The target is a response regulator receiver protein from Pseudomonadota: MKLKTVLIIDDSKASQHLTKYAIEFFDPTIKVLQVYDGKEALELLATLETQPDLIFLDINMPAMNGHEFLDAFSQKGYKSSVVIMLTSSDQEKDKQRSMSFDCVKKYIIKPLEQAHLQEITESYADWSASLNTPSDDS

The starting binder is a nanobody: QVQLAESGGGLVQPGGSLRLSCSASGGWDSLKLMGWYRQAPGKQRELVASILLYGEDPTNYADSVKGRFTISRDNVEKRVYLEMNNLKPEDTAVYYCNALDLYDEYWGQGTQVTVSS

The site spans the target's helical residues Ala14, Ser15, His17, Leu18, Tyr21, Ala22, Phe25 and Gln114, along with Ser12, Ser88 and Lys110 through Glu113 in loops. The nanobody meets it mainly with its three binding loops, CDR1, CDR2 and CDR3. Numbering runs sequentially along each chain and follows no antibody scheme. All structures here are models, so every effect on binding is a prediction and none is a measurement. Each mutant is compared with the working design, the best one so far.

## Position 57

Asp57, in the binder's CDR2, makes no steady contact with the target. What happens with serine in its place?

The mutant scores about level with the working design, and the swap is dropped. Ser57 has no lasting contact either, so this side chain seems to matter little here. Elsewhere, contacts around the target's Tyr21 rearrange with no net benefit.

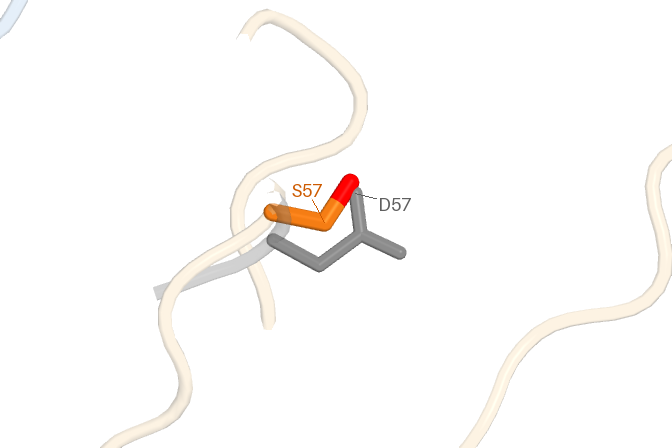
Serine in place of Asp57, with no target residue near enough to draw; close-ups show the old side chain in gray, the new in orange and target residues in blue. Each close-up shows one of several predicted models, with close polar atoms joined by dashes; the description keeps to bonds found in a majority of the models.

## Position 33

Leu33, in CDR1, lies against the target's His17, Leu18 and Tyr21. How does histidine fare in its place?

The score is essentially unchanged, and leucine stays. His33 touches only Tyr21. New contacts elsewhere, including the binder's Leu52 against the target's Phe25, may offset those lost.

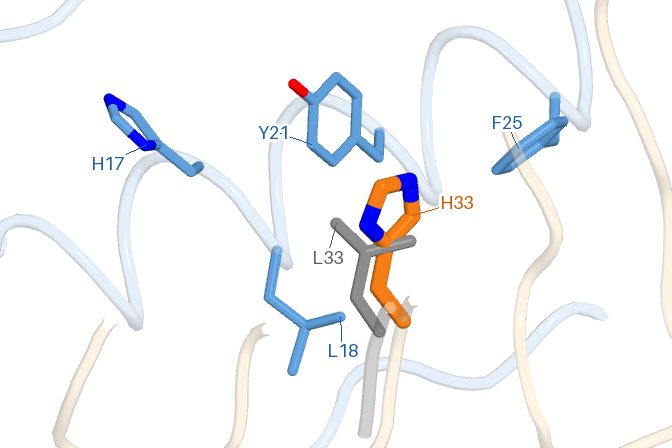
Histidine in place of Leu33, with the target's His17, Leu18, Tyr21 and Phe25.

## Position 58

Pro58, in CDR2, rests on the target's Phe25 and hydrogen-bonds through its backbone to Tyr21. What does glycine in its place do?

It brings a large predicted gain, and this mutant becomes the working design. Gly58 keeps the hydrogen bond but leaves Phe25. The binder's Lys32 now reaches the target's Pro111, and its Tyr54 lies against Leu18 and Leu112. Removing the rigid ring probably lets the loop settle more closely.

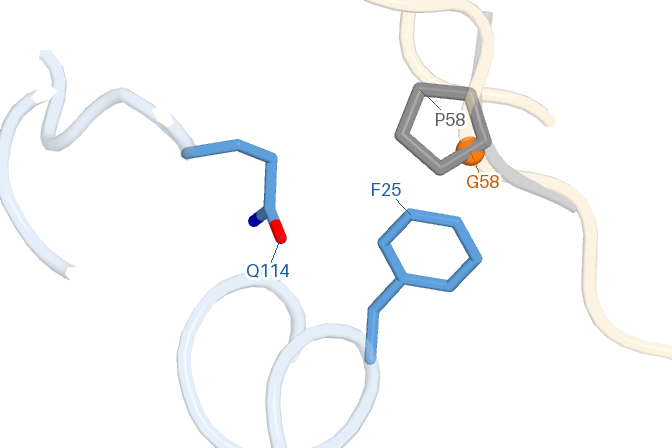
Glycine in place of Pro58, with the target's Phe25 and Gln114.

## Position 100

Leu100, in CDR3, touches only the target's His17 in the working design. How does tyrosine in its place compare?

The mutant is superior by the score, and Tyr100 is carried forward. It covers the target's Ala14, His17 and Leu18, suggesting that a broad ring suits this face of the helix. Leu18 also gains a contact with the binder's Leu33 while losing one with Tyr54.

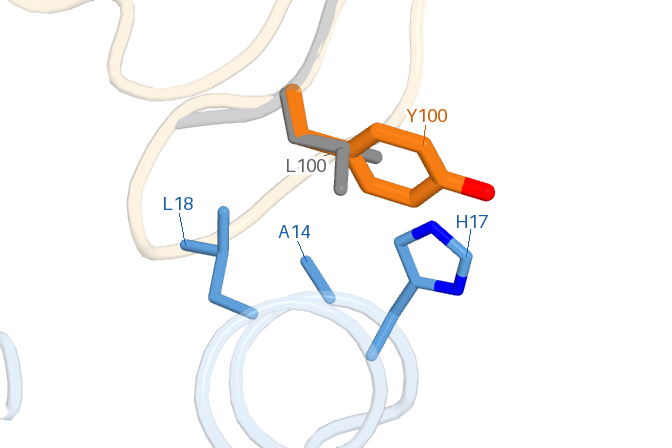
Tyrosine in place of Leu100, with the target's Ala14, His17 and Leu18.

## Position 58 again

The binder's Gly58 offers just a backbone hydrogen bond to the target's Tyr21. What follows from tyrosine in place of Gly58?

The mutant scores far below the working design, so glycine remains. Tyr58 reaches the target's Phe25 and Gln114, but the backbone bonds to Tyr21 from both this position and the binder's Ser50 disappear. The ring probably pushes the loop out of its preferred position.

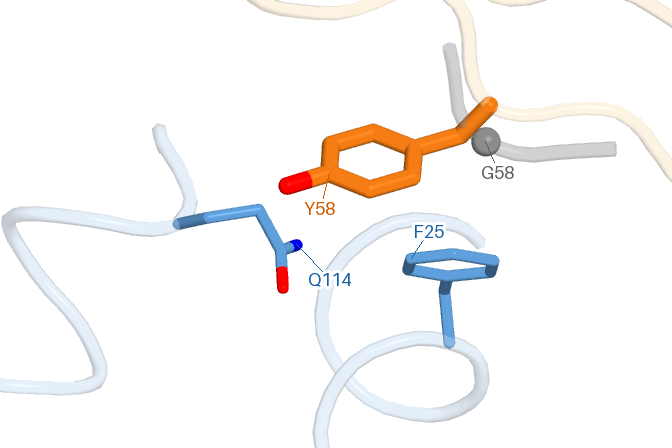
Tyrosine in place of Gly58, with the target's Phe25 and Gln114.

## Position 102

Leu102, in CDR3, sits against the target's Lys110 and Pro111, with a backbone hydrogen bond to Ser15. What is the effect of aspartate in its place?

The result is a large predicted loss, and the swap is discarded. Asp102 bonds through its backbone to the target's Ser12 and Ser15, but no longer lies against Lys110 or Pro111. Despite the lysine's positive charge, this spot appears to want a well-fitting nonpolar group.

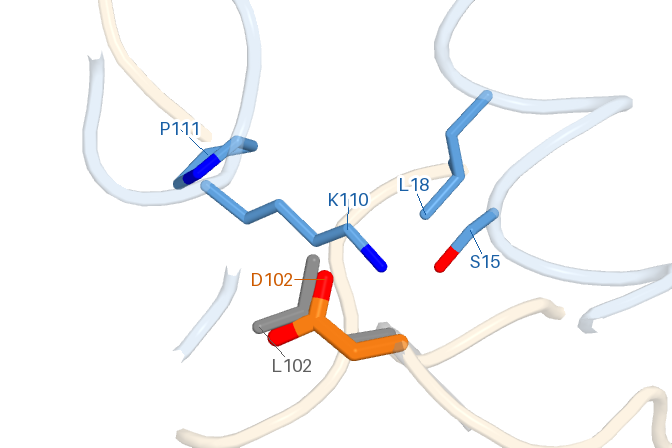
Aspartate in place of Leu102, with the target's Ser15, Leu18, Lys110 and Pro111.

## Position 101

Asp101, in CDR3, only grazes the target's Ala14 and Leu18. How does glutamate, one carbon longer, do in its place?

It is inferior by the score, so aspartate stays. Glu101 is just as marginal at the interface, and the binder even gains hydrogen bonds from Leu102 to the target's Ser15 and from Tyr103 to Ser88. The contacts do not explain the decline.

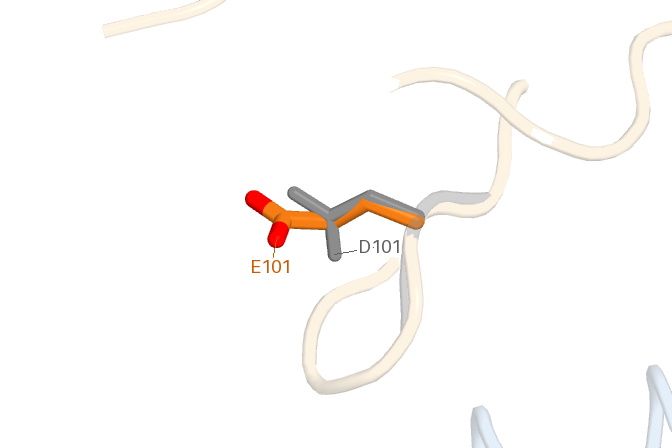
Glutamate in place of Asp101, with no target residue near enough to draw.

## Position 54

Tyr54, in CDR2, lies along the target's Pro111, Leu112 and Glu113 and hydrogen-bonds to the Leu112 backbone. What comes of glutamate in place of Tyr54?

This mutant is far inferior by the score and is set aside. The model cannot place it reliably, so its contacts are unknown. Losing the ring is a likely cause, and a negative charge near the target's Glu113 may add to the cost.

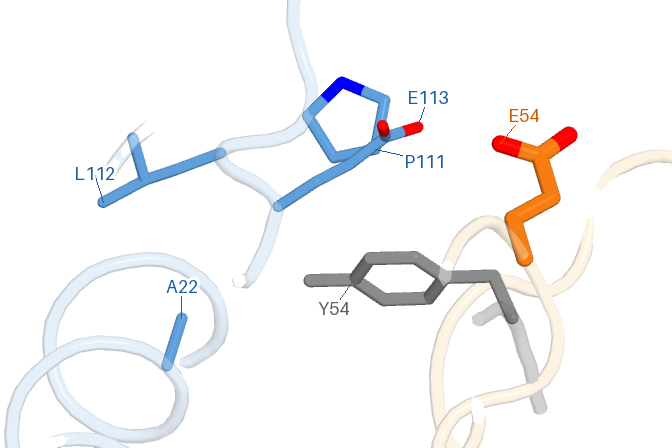
Glutamate in place of Tyr54, with the target's Ala22, Pro111, Leu112 and Glu113.

## Position 102 again

The binder's Leu102 still rests on the target's Lys110 and Pro111. How does phenylalanine fare in its place?

It scores far below the working design, and leucine is retained. No dependable binding arrangement emerges. Since phenylalanine is also nonpolar, shape probably matters too: a flat, larger ring may not fit where branched leucine does.

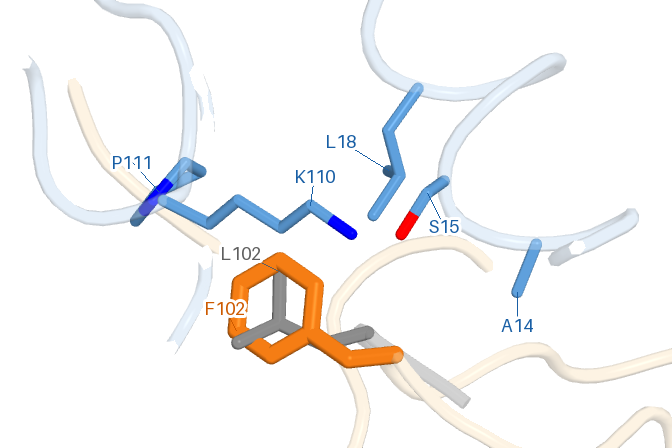
Phenylalanine in place of Leu102, with the target's Ala14, Ser15, Leu18, Lys110 and Pro111.

## Position 50

Ser50, in CDR2, sits against the target's Tyr21 and hydrogen-bonds to it through both side chain and backbone. What does tryptophan in its place bring?

A large predicted loss follows, and serine stays. Trp50 touches the target's Tyr21 and Phe25 but makes neither hydrogen bond. The binder's Gly58 and Asn60 also lose hold of Tyr21, and new contacts elsewhere do not compensate. The bulky ring probably disrupts the close fit around that tyrosine.

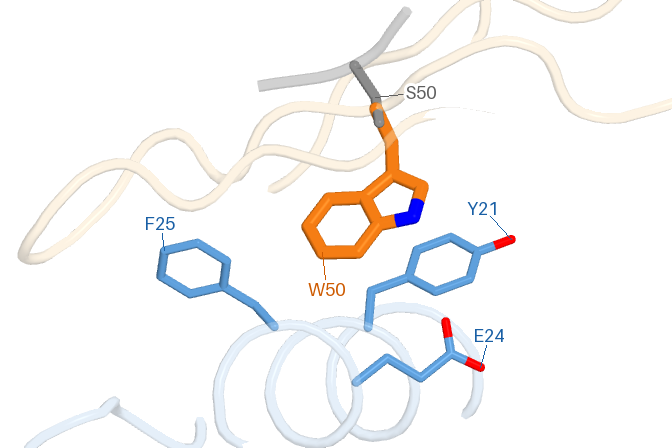
Tryptophan in place of Ser50, with the target's Tyr21, Glu24 and Phe25.

## Position 100 again

The binder's Tyr100 covers the target's Ala14, His17 and Leu18. What happens with arginine in its place?

The mutant is far inferior by the score, so tyrosine is kept. Its position on the target is too uncertain to read contacts from. A flexible, charged side chain plausibly suits this largely nonpolar patch less well than either leucine or tyrosine.

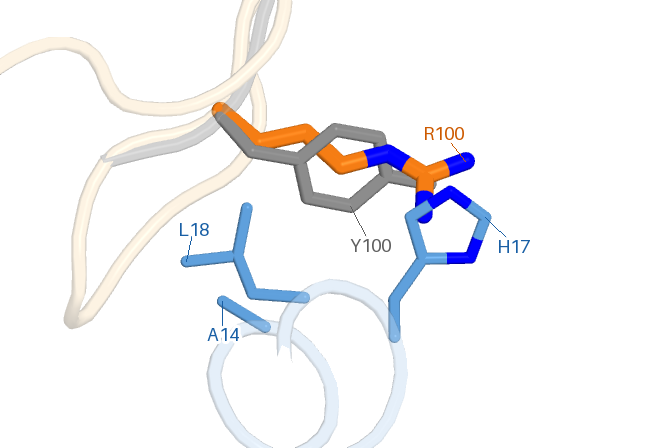
Arginine in place of Tyr100, laid onto the working design's pose, with the target's Ala14, His17 and Leu18.

## Position 59

Thr59, in CDR2, merely brushes the target's Tyr21 and Phe25. What does glycine in its place change?

It scores below the working design and is not adopted. Gly59 makes equally little contact, but its neighbors shift. The binder's Ser50 and Gly58 each lose a hydrogen bond to Tyr21, while Asp57 gains one and meets Phe25. Threonine may help by steadying this stretch of backbone.

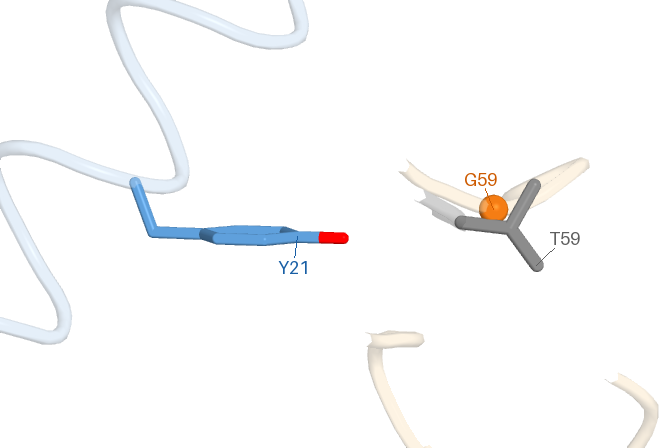
Glycine in place of Thr59, with the target's Tyr21.

## Another swap at position 58

The binder's Gly58 still bonds through its backbone to the target's Tyr21. How does serine in place of Gly58 compare?

The swap gives a predicted loss, milder than tyrosine's, and glycine stays. Ser58 keeps the bond and adds contact with the target's Phe25. Proline, tyrosine and serine all touch Phe25 and all trail glycine, suggesting that the loop sits best with no side chain here.

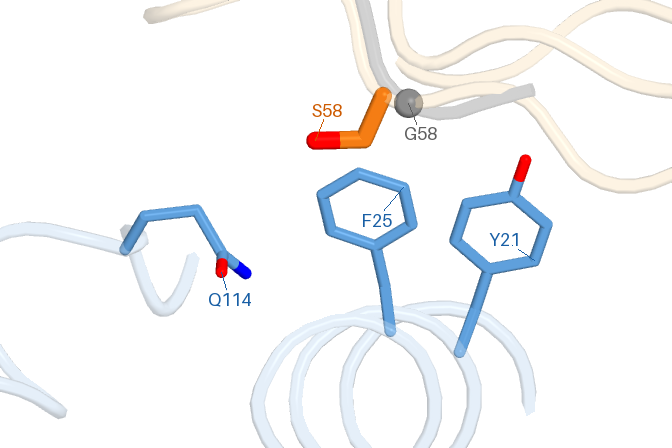
Serine in place of Gly58, with the target's Tyr21, Phe25 and Gln114.

## Position 101 again

The binder's Asp101 has only glancing contact with the target's Ala14 and Leu18. What is the effect of isoleucine in its place?

The mutant scores far below the working design and is dropped. Ile101 hardly meets those residues either, so the contacts offer no explanation. Because glutamate also falls short, aspartate's particular length and charge may support the shape of CDR3.

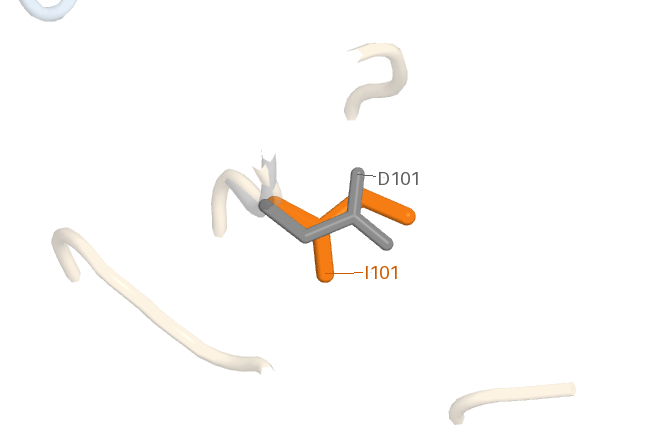
Isoleucine in place of Asp101, with no target residue near enough to draw.

## Position 55

Gly55, in CDR2, has no steady contact with the target. What comes of glutamate in its place?

The mutant is superior by the score and becomes the working design. Glu55 lies against the target's Gln114 and hydrogen-bonds to its backbone, while the binder's Asp57 now touches Phe25. The long side chain probably helps by reaching a backbone NH that glycine leaves unused.

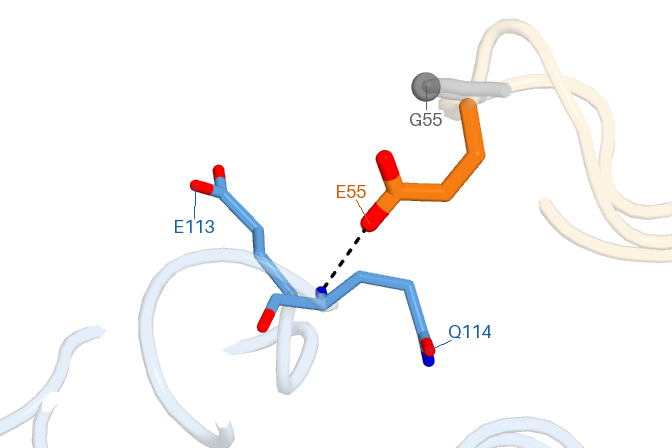
Glutamate in place of Gly55, with the target's Glu113 and Gln114.

## Position 54 again

Beside the new Glu55, the binder's Tyr54 still spans the target's Pro111 to Glu113 and bonds to the Leu112 backbone. How does serine fare in place of Tyr54?

It produces a large predicted loss, so tyrosine remains. Ser54 makes no lasting contact, and the binder's Asp57 leaves the target's Phe25. Serine has a hydroxyl too, but apparently lacks the reach to use it.

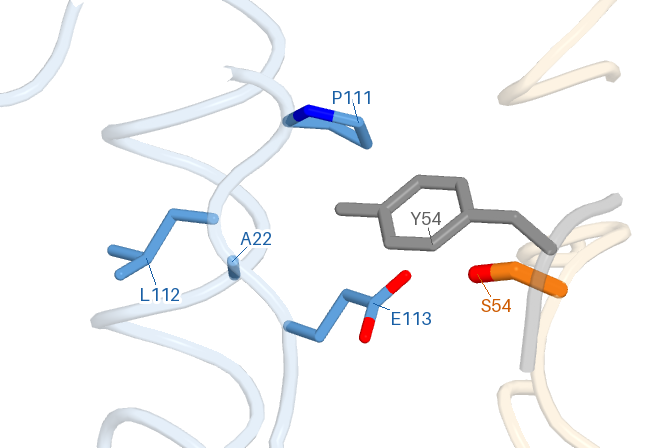
Serine in place of Tyr54, with the target's Ala22, Pro111, Leu112 and Glu113.

## Another swap at position 54

The binder's Tyr54 holds the same contacts along the target's Pro111, Leu112 and Glu113. What does valine in its place do?

The mutant is far inferior by the score and is discarded. Val54 has no steady contact, and the binder's Leu102 loses a backbone hydrogen bond to the target's Ser12. Together, the swaps at this position suggest a need for tyrosine's combination of length, flat surface and hydroxyl.

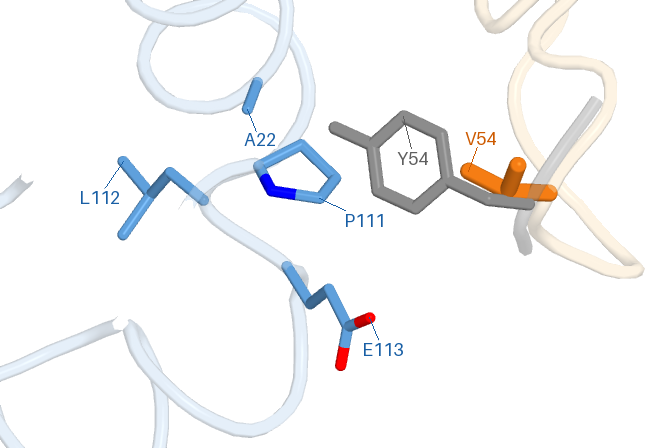
Valine in place of Tyr54, with the target's Ala22, Pro111, Leu112 and Glu113.

## What the target wants

The best design carries glycine in place of Pro58, tyrosine in place of Leu100 and glutamate in place of Gly55. It scores far above the start, and its interface is modeled with confidence.

Its sequence is: QVQLAESGGGLVQPGGSLRLSCSASGGWDSLKLMGWYRQAPGKQRELVASILLYEEDGTNYADSVKGRFTISRDNVEKRVYLEMNNLKPEDTAVYYCNAYDLYDEYWGQGTQVTVSS

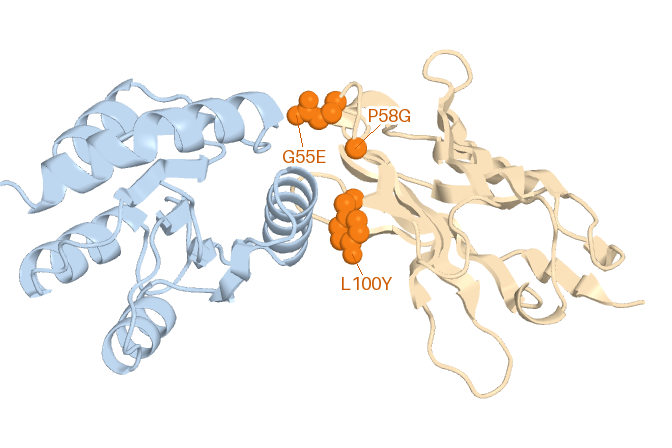
The final complex, with the target in pale blue, the binder in pale orange and the side chains that differ from the start as orange spheres.

The predictions favor a close fit around the target's Tyr21. The binder's small, polar Ser50 and the backbone of Gly58 supply hydrogen bonds, while Leu33, Leu52 and Asn60 lie against it. Along the same helix, they favor an aromatic ring at binder position 100 to cover Ala14, His17 and Leu18.

On the target's stretch from Lys110 to Gln114, the predictions favor three binder side chains: leucine at 102 against Lys110 and Pro111, tyrosine at 54 along Pro111 to Glu113, and glutamate at 55 reaching the Gln114 backbone. Binder positions 33 and 57 each tolerate the one swap tried.

The predictions argue against bulk at binder position 50, a side chain at 58, smaller or acidic replacements at 54, arginine at 100, and aspartate or phenylalanine at 102. They also favor keeping the binder's Thr59 and Asp101, which make little contact with the target but may hold its loops in shape.